Minibinder design against a Sphingomonas pirin family protein

The target is a pirin family protein from Sphingomonas.

Target sequence: MEALHHFCFAGYHALGREGWGLLSVLNHVTLAPHAGLRPQPIDGVEQVLIVRKGAIAHSGSMGGNCRTLAGEVELISPGPGITHADVNPSARTAEYIEIRIRCDDPGERAQRKTVKFPGQDQNGELILFASGLLEDRPAMVLHAPARLSAARVPTGGTLEYAPFPGRHVYILSLKGQLAVNGIAIDQLEGAAVADEPLLRIKAKQFAEMLIIDTP

Starting binder sequence: MILFFYIMFIDHGGVNFIFSVDKNEKGEKDIEVDILDKYYELFLEVLKKKLPLAKLVKKEGNKYIFFQPRKN

Co-folded model of the target and the binder:
């Protein structure tokens, strides 16, 4: 098992790095065949899993035997609370991104939804795939005022992102090297951004990125 | 303001390693790990794969501090 944690856990402390806005967990995880932890209580967050390789299954109180496959994204809204663990159900190594976003107003029941992660369009367009804002339909509905966007950008391509004032923006390279306002981000690194009125993002090589925007 | 930080958890050679990486605006990285001395050489195997330019700059008890210059 290998994990890269973007925010502090288990007694680790860095100034301003217990989370970023409502974003409390952002992990890149590699699980060996059949590996998984015991189910733990989860509430007060929305959980998003982006599977990059292999498959991940839910273990815990929601039951079922559904798998989230490479190229898919799963949203779990715990509602009043569930027990949950990520499990690799297969004989192959699994690789995934885990996202947890704090949520003050959960739904009345636990829900789970799986969709395809945004398509293969490489024109540098950001695709909003999950949001807690009413105007952002048909994105998956989050019970938090967050916006999750992804892009695939060819070498040398650029895009701009202008966050509203007061937002906390986290930009993750899923693949390839990016530059954010001229500052390099290597693969699986992220940039925590506040008080920047304009973000210019350049792909130094073919790149895939995730933008998480919260109050 | 733009900030970079992460914590690596790596199971290597039957040992669980946890270390932090802090990257500044120049692209330089500070790496901090708490390990027993007997695991130091095994940790160097992890470090050579993940942060191959990192060099030890300080040791305080079980705490090892490395610095990696900007790649270029």
């Amino acid at each position: 098992m290998e994990a890269l944690h973007h925010f502090c856990f288990a007694g680790y402390h860095a100034l301003g790095r217990e989370g970023w806005g409502l974003l409390s967990v952002l992990n890149h995880v590699t699980l060996a065949p059949h590996a998984g932890l015991r189910p733990q209580p989860i509430d007060g967050v929305e959980q998003v899993l982006i599977v990059r390789k292999g498959a991940i299954a839910h273990s815990g109180s929601m039951g079922g035997n559904c798998r989230t496959l490479a190229g898919e994204v799963e949203l779990i809204s715990p509602g009043p609370g569930i027990t949950h663990a990520d499990v690799n159900p297969s004989a192959r190594t699994a690789e995934y991104i885990e996202i947890r976003i704090r949520c003050d107003d959960p739904g009345e029941r636990a829900q789970r939804k799986t969709v395809k992660f945004p398509g293969q369009d490489q024109n540098g367009e950001l695709i909003l795939f999950a949001s807690g804002l009413l105007e952002d339909r048909p994105a998956m509905v989050l019970h938090a005022p967050a916006r999750l966007s992804a892009a695939r950008v060819p070498t040398g391509g650029t895009l701009e992102y202008a966050p509203f004032p007061g937002r906390h923006v986290y930009i993750l390279s899923l693949k390839g090297q990016l530059a954010v306002n001229g500052i390099a981000i290597d693969q699986l690194e992220g940039a925590a951004v506040a008080d920047e009125p304009l973000l210019r993002i350049k792909a130094k090589q073919f790149a895939e990125m995730l933008i998480i925007d919260t109050p | 303001m733009i900030l970079f930080f992460y914590i690596m958890f790596i199971d290597h050679g039957g040992v669980n390693f946890i270390f932090s990486v802090d990257k500044n605006e120049k692209g330089e990285k500070d790496i901090e790990v708490d390990i027993l001395d007997k695991y130091y050489e095994l940790f160097l195997e992890v470090l050579k794969k993940k942060l191959p330019l990192a060099k030890l700059v300080k040791k305080e008890g079980n705490k090892y501090i490395f610095f990696q210059p900007r790649k270029n």

All structures here are computer models, and the effects on binding are predicted from them rather than measured.

The first candidate makes the replacement Lys50→Tyr in the binder's first helix, and is predicted to make little difference. The salt bridge from Lys50 to target Glu2 becomes a hydrogen bond from the tyrosine, which suggests that a neutral polar partner can stand in for the charge. The starting design remains the template, the design on which new candidates are built and against which they are compared.

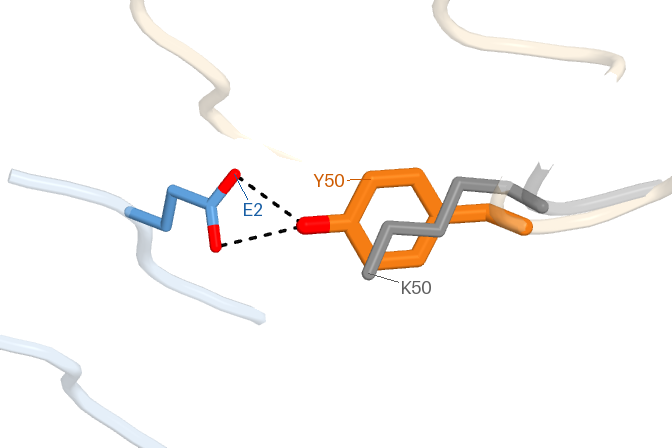
Lys50→Tyr beside target Glu2, with the old side chain in gray, the new one in orange and the target residue in blue. Dashes in these pictures mark polar contacts in a single prediction; the text counts only contacts that most of the models share.

Leu3→Gln, Ile10→Leu and Asp11→Pro, all in the binder's first strand, are together expected to hurt. In the template, Leu3 lies against target Trp20 and forms a backbone hydrogen bond with target Ala192, Ile10 touches target Glu2, and the Asp11 backbone pairs with target Met1. The candidate cannot be placed reliably on the target. Proline, which lacks a backbone NH, may disrupt the strand pairing, and glutamine may suit the tryptophan poorly, but neither effect is isolated. The template is unchanged.

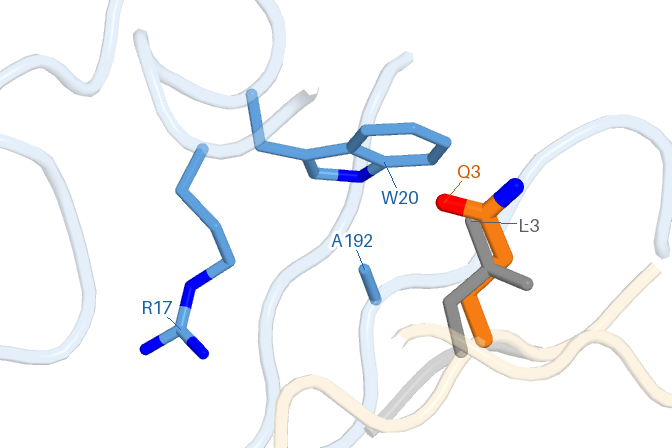
Leu3→Gln with target Arg17, Trp20 and Ala192.

Phe9→Glu, in the binder's first strand, is predicted to stabilize the complex. Both residues pair through their backbone with target Ala3, but the glutamate adds a hydrogen bond to target His5. A carboxylate can accept a bond from the histidine ring, which probably explains the gain, even though binder Phe4 loses touch with target Gly190. Glu9 enters the template.

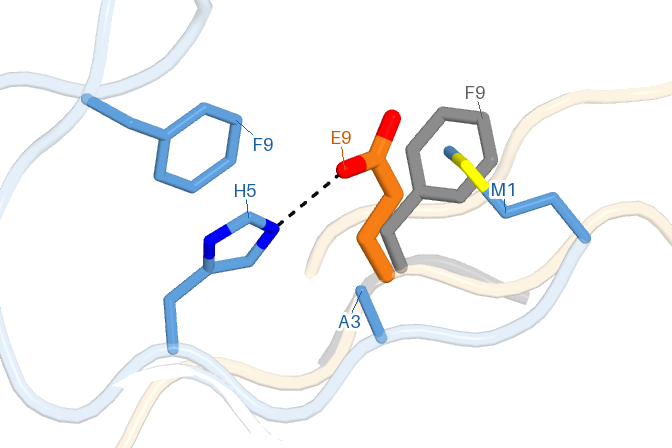
Binder Phe9→Glu with target Met1, Ala3, His5 and Phe9.

At the binder's N terminus, Met1→Lys is computed to be about neutral. The methionine's contact with target Trp20 disappears, while the backbone hydrogen bonds to target Ala194 and Glu196 persist. This position seems to contribute mostly through its main chain. The template keeps methionine.

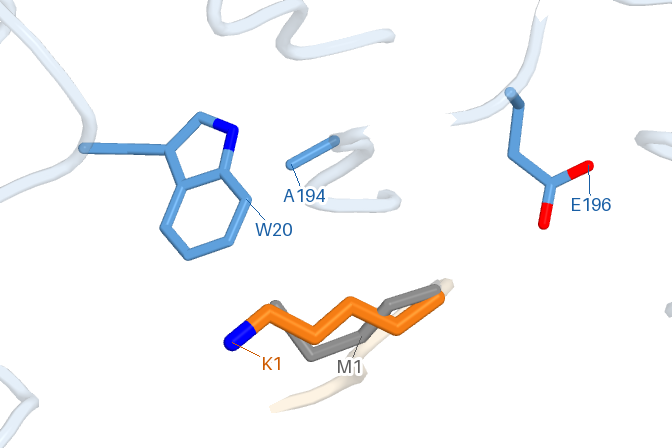
Binder Met1→Lys near target Trp20, Ala194 and Glu196.

Ile7→Val, in the middle of the first strand, is favored by the calculation. Valine is one carbon smaller but likewise β-branched and well suited to a strand, and it keeps the backbone bond to target His5 and the packing against target Phe9 and Tyr12. Elsewhere, binder Phe5 gains contact with target Cys8, His13 and Ala14, while binder Ser20 loses its hydrogen bond to target Tyr12 and binder Asp22 its salt bridge to target Arg17. These mixed shifts offer no clear explanation. Val7 is carried forward.

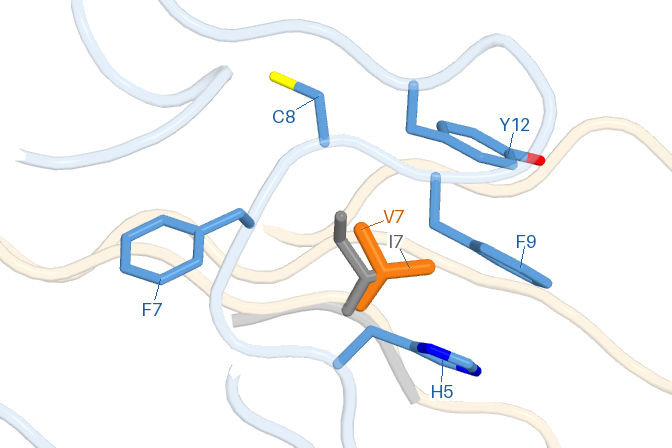
Ile7→Val among target His5, Phe7, Cys8, Phe9 and Tyr12.

Back in the helix, Lys50→Ile is predicted to destabilize the complex. The salt bridge to target Glu2 is lost with no lasting contact in its place, and binder Met8 also parts from that glutamate. Since tyrosine is tolerated here, the likely problem is the lack of any polar group to meet Glu2. Lys50 stays.

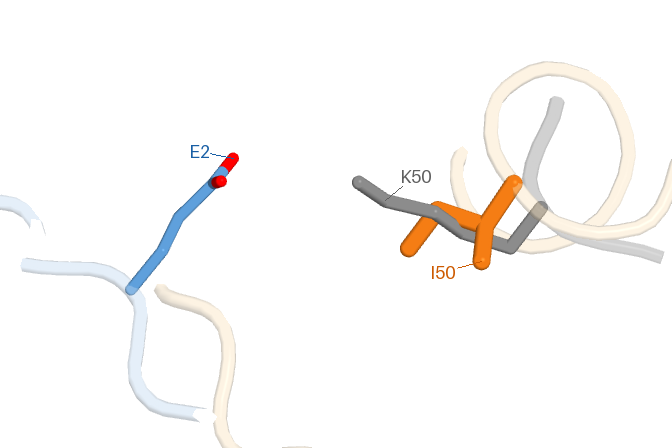
Lys50→Ile beside target Glu2.

Phe4→Tyr, in the first strand, is computed to be strongly unfavorable. The phenylalanine sits against target Ile183, Ile185 and Ala191, whereas tyrosine keeps only Ile183. This nonpolar patch probably has neither room nor a partner for the added hydroxyl. Binder Phe5 and Glu9 also lose packing, and gains elsewhere, including a salt bridge from binder Lys23 to target Asp186, do not compensate. The replacement is dropped.

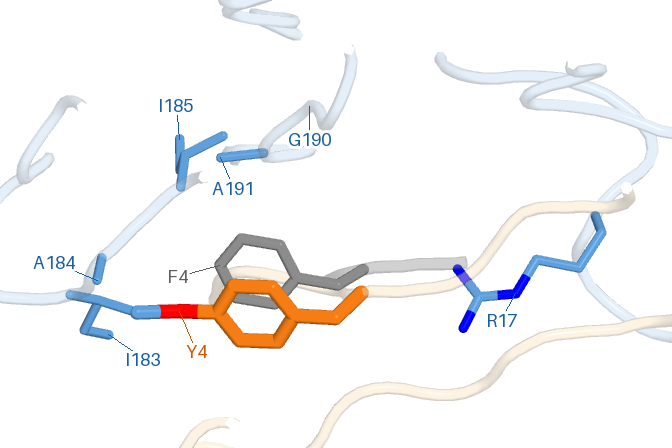
Phe4→Tyr with target Ile183, Ile185, Gly190 and Ala191.

Combining Phe4→His and Asp11→Tyr with Lys23→Ile, in the second strand, is expected to hurt badly. Of the three target residues around binder Phe4, the smaller, more polar histidine retains only Ile185. Ile23 touches target Glu189 but cannot reproduce the lysine's salt bridge to it or its hydrogen bond to the backbone of target Ala184. Tyr11 keeps the backbone pairing with target Met1 but loses the aspartate's additional bond to it. Any of these losses could contribute, and the template stands.

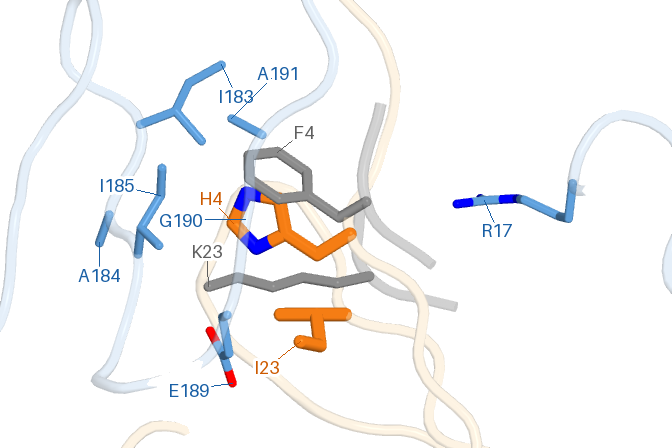
Phe4→His and Lys23→Ile with target Ile183, Ala184, Ile185, Glu189 and Ala191.

Ile2→Phe, Leu3→Tyr and Met8→Phe put three aromatic rings on the first strand and are jointly expected to help. Phe2 keeps the isoleucine's contacts with target Ile183 and Val193 and extends to Val180, Asn181 and Glu196. Tyr3 stays against target Trp20 and adds packing to its backbone bond with target Ala192. Phe8 holds on to target Leu4 but not Glu2, and binder Tyr6 gains a hydrogen bond to target Glu189. Broader coverage by the larger side chains is a plausible cause, though no single replacement can take the credit. All three join the template.

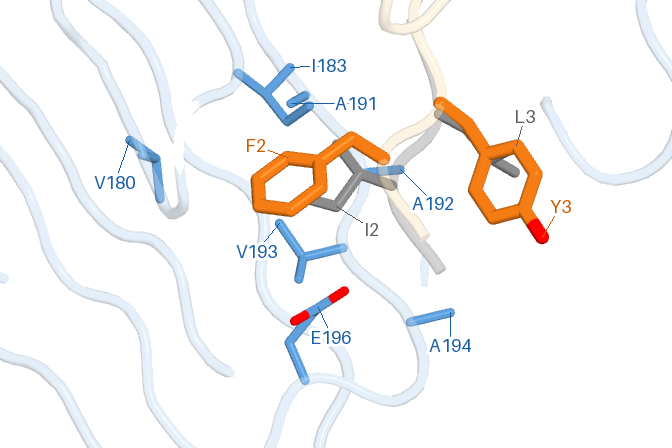
Ile2→Phe and Leu3→Tyr with target Val180, Ile183, Ala192, Val193 and Glu196.

Val7→Ile restores the starting residue and is computed to be favorable. Isoleucine preserves the backbone bond to target His5 and the contacts with target Phe9 and Tyr12, and its side chain now reaches target His5 and Phe7 too. Because the opposite replacement is favored in an earlier template, the preference appears to depend on the neighbors, perhaps on how the new aromatic residues seat the strand. This candidate becomes the template.

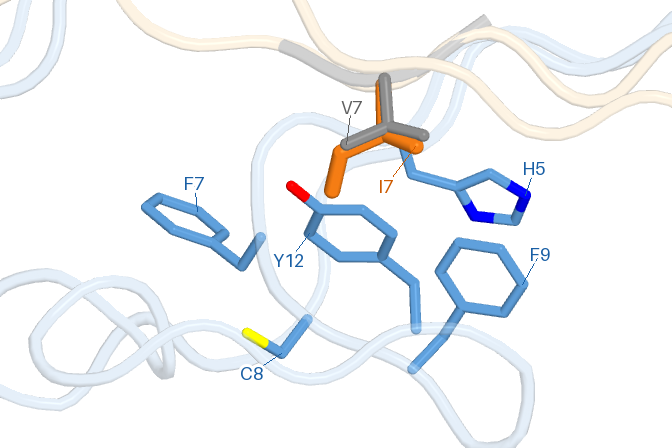
Binder Val7→Ile among target His5, Phe7, Cys8, Phe9 and Tyr12.

With Phe8→Tyr, predicted binding is essentially unchanged. Either ring rests on target Leu4, so this site seems able to accommodate a hydroxyl, unlike binder position 4. Nearby, binder Tyr6 trades its hydrogen bond to target Glu189 for one to the backbone of target Gly190. Phe8 is retained.

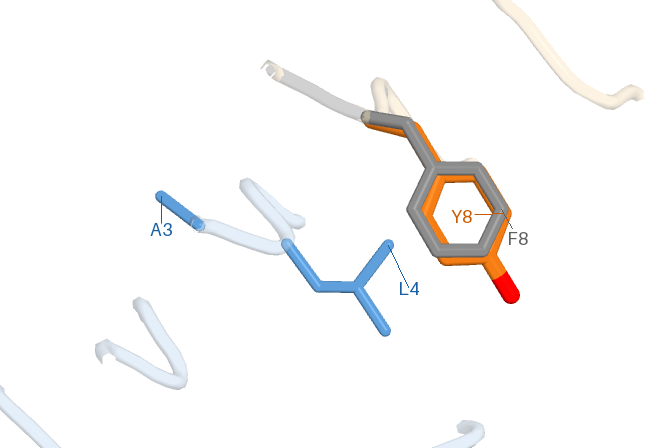
Phe8→Tyr beside target Ala3 and Leu4.

A candidate with Phe2→Arg, Phe8→Asp and the loop replacement Glu25→Asp is strongly disfavored by the calculation. In the template, Phe2 covers the patch around target Val180, Ile183 and Val193, Phe8 covers target Leu4, and Glu25 leans on target Ile183. No dependable bound arrangement emerges for the candidate, so its contacts are unknown. Putting charges at two largely nonpolar sites is a likely cause. None of the replacements is kept.

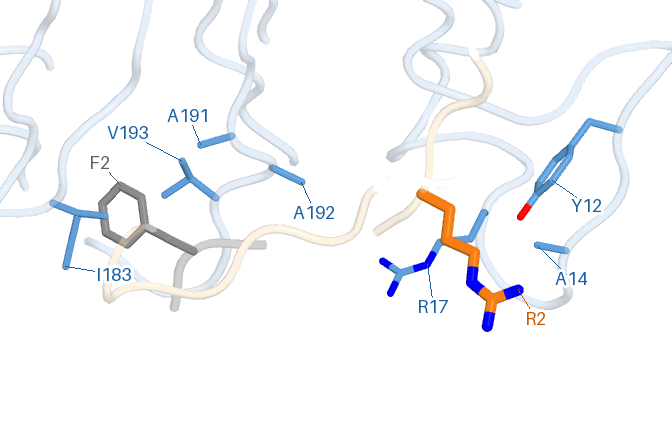
Phe2→Arg, laid onto the template's pose, with target Ile183, Ala191, Ala192 and Val193.

Binder Met1→Gly is expected neither to help nor to hurt. Even without a side chain, the residue keeps its hydrogen bonds to target Ala194 and Glu196, again pointing to a main-chain role. Binder Tyr3 loses contact with target Trp20 at no evident cost. The template stays as it is.

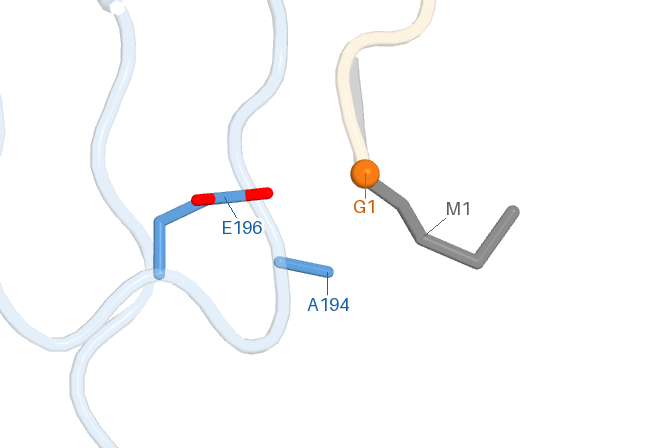
Binder Met1→Gly beside target Ala194 and Glu196.

Tyr3→Met, Ile10→Glu and the second-strand replacement Ser20→Trp are predicted to destabilize the complex greatly. Met3 still meets target Trp20 but keeps only the backbone bond with target Ala192. Glu10 puts a negative charge next to target Glu2, where isoleucine offers uncharged packing, and the two probably repel. Trp20 of the binder spreads over target Cys8, Tyr12 and Ala14 but gives up the serine's hydrogen bond to Tyr12, and binder Phe4 loses target Ile185 and Gly190. These effects cannot be separated, and the candidate is set aside.

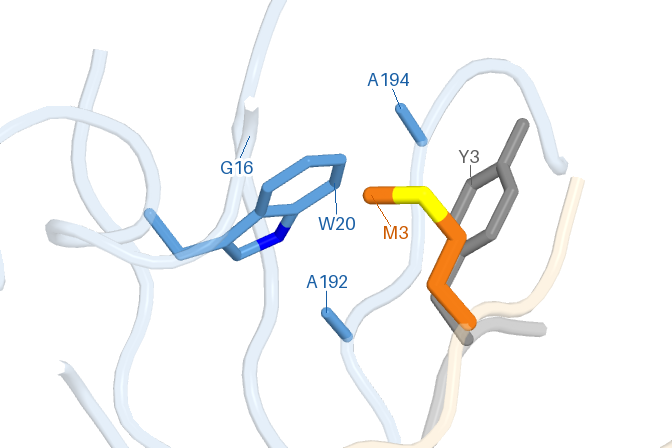
Tyr3→Met with target Gly16, Trp20, Ala192 and Ala194.

Together, Phe5→Gly, Tyr6→Glu and Glu9→Leu are computed to be highly unfavorable. Binder Phe5 lies against target Tyr12 and Arg17, whereas glycine only grazes the surface and may also loosen the strand. Glu6 bonds to the backbone of target Gly190 instead of to Glu189, yet stays close to that like charge. Leu9 keeps its backbone pairing but cannot hydrogen bond to target His5, and binder Tyr3 and Phe4 lose some packing. The damage may well be shared among the three replacements, and none is adopted.

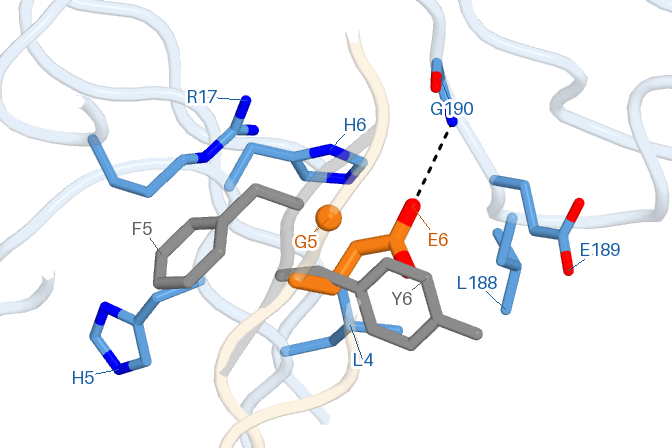
Tyr6→Glu and Phe5→Gly with target Leu4, His6, Arg17, Glu189 and Gly190.

The best design overall is the template reached with Val7→Ile. It differs from the start by Ile2→Phe, Leu3→Tyr, Met8→Phe and Phe9→Glu, is strongly favored over it by the calculation, and has a confidently modeled interface.

Final binder sequence: MFYFFYIFEIDHGGVNFIFSVDKNEKGEKDIEVDILDKYYELFLEVLKKKLPLAKLVKKEGNKYIFFQPRKN

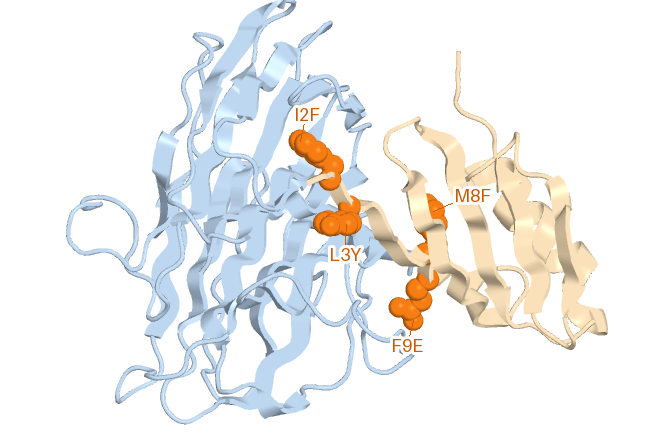
The whole final complex, with the target in pale blue, the binder in pale orange and the side chains that differ from the start as orange spheres.

Against this target, the predictions favor a binder whose first strand carries the interface, pairing its backbone with target Ala194 and Ala192 at one end and with His5, Ala3 and Met1 toward the other. The clearest side-chain preference is for phenylalanine at binder position 4, against target Ile183, Ile185 and Ala191. Aromatic residues at binder positions 2, 3 and 8 are favored as a group, alongside the retained Phe5 and Tyr6. Position 7 suits isoleucine or valine according to its neighbors, and position 1 tolerates very different side chains. Among polar contacts, the predictions favor glutamate at binder position 9 for target His5 and a hydrogen-bond donor at position 50 for target Glu2, and the best design keeps Lys23 and Lys29 paired with target Glu189.

The predictions argue directly against tyrosine at binder position 4 and isoleucine at 50. Less certainly, since these appear only in combinations, they also argue against histidine at 4, charges at 2 and 8, acids at 6 and 10 facing target glutamates, and glycine or proline at strand positions 5 and 11, respectively.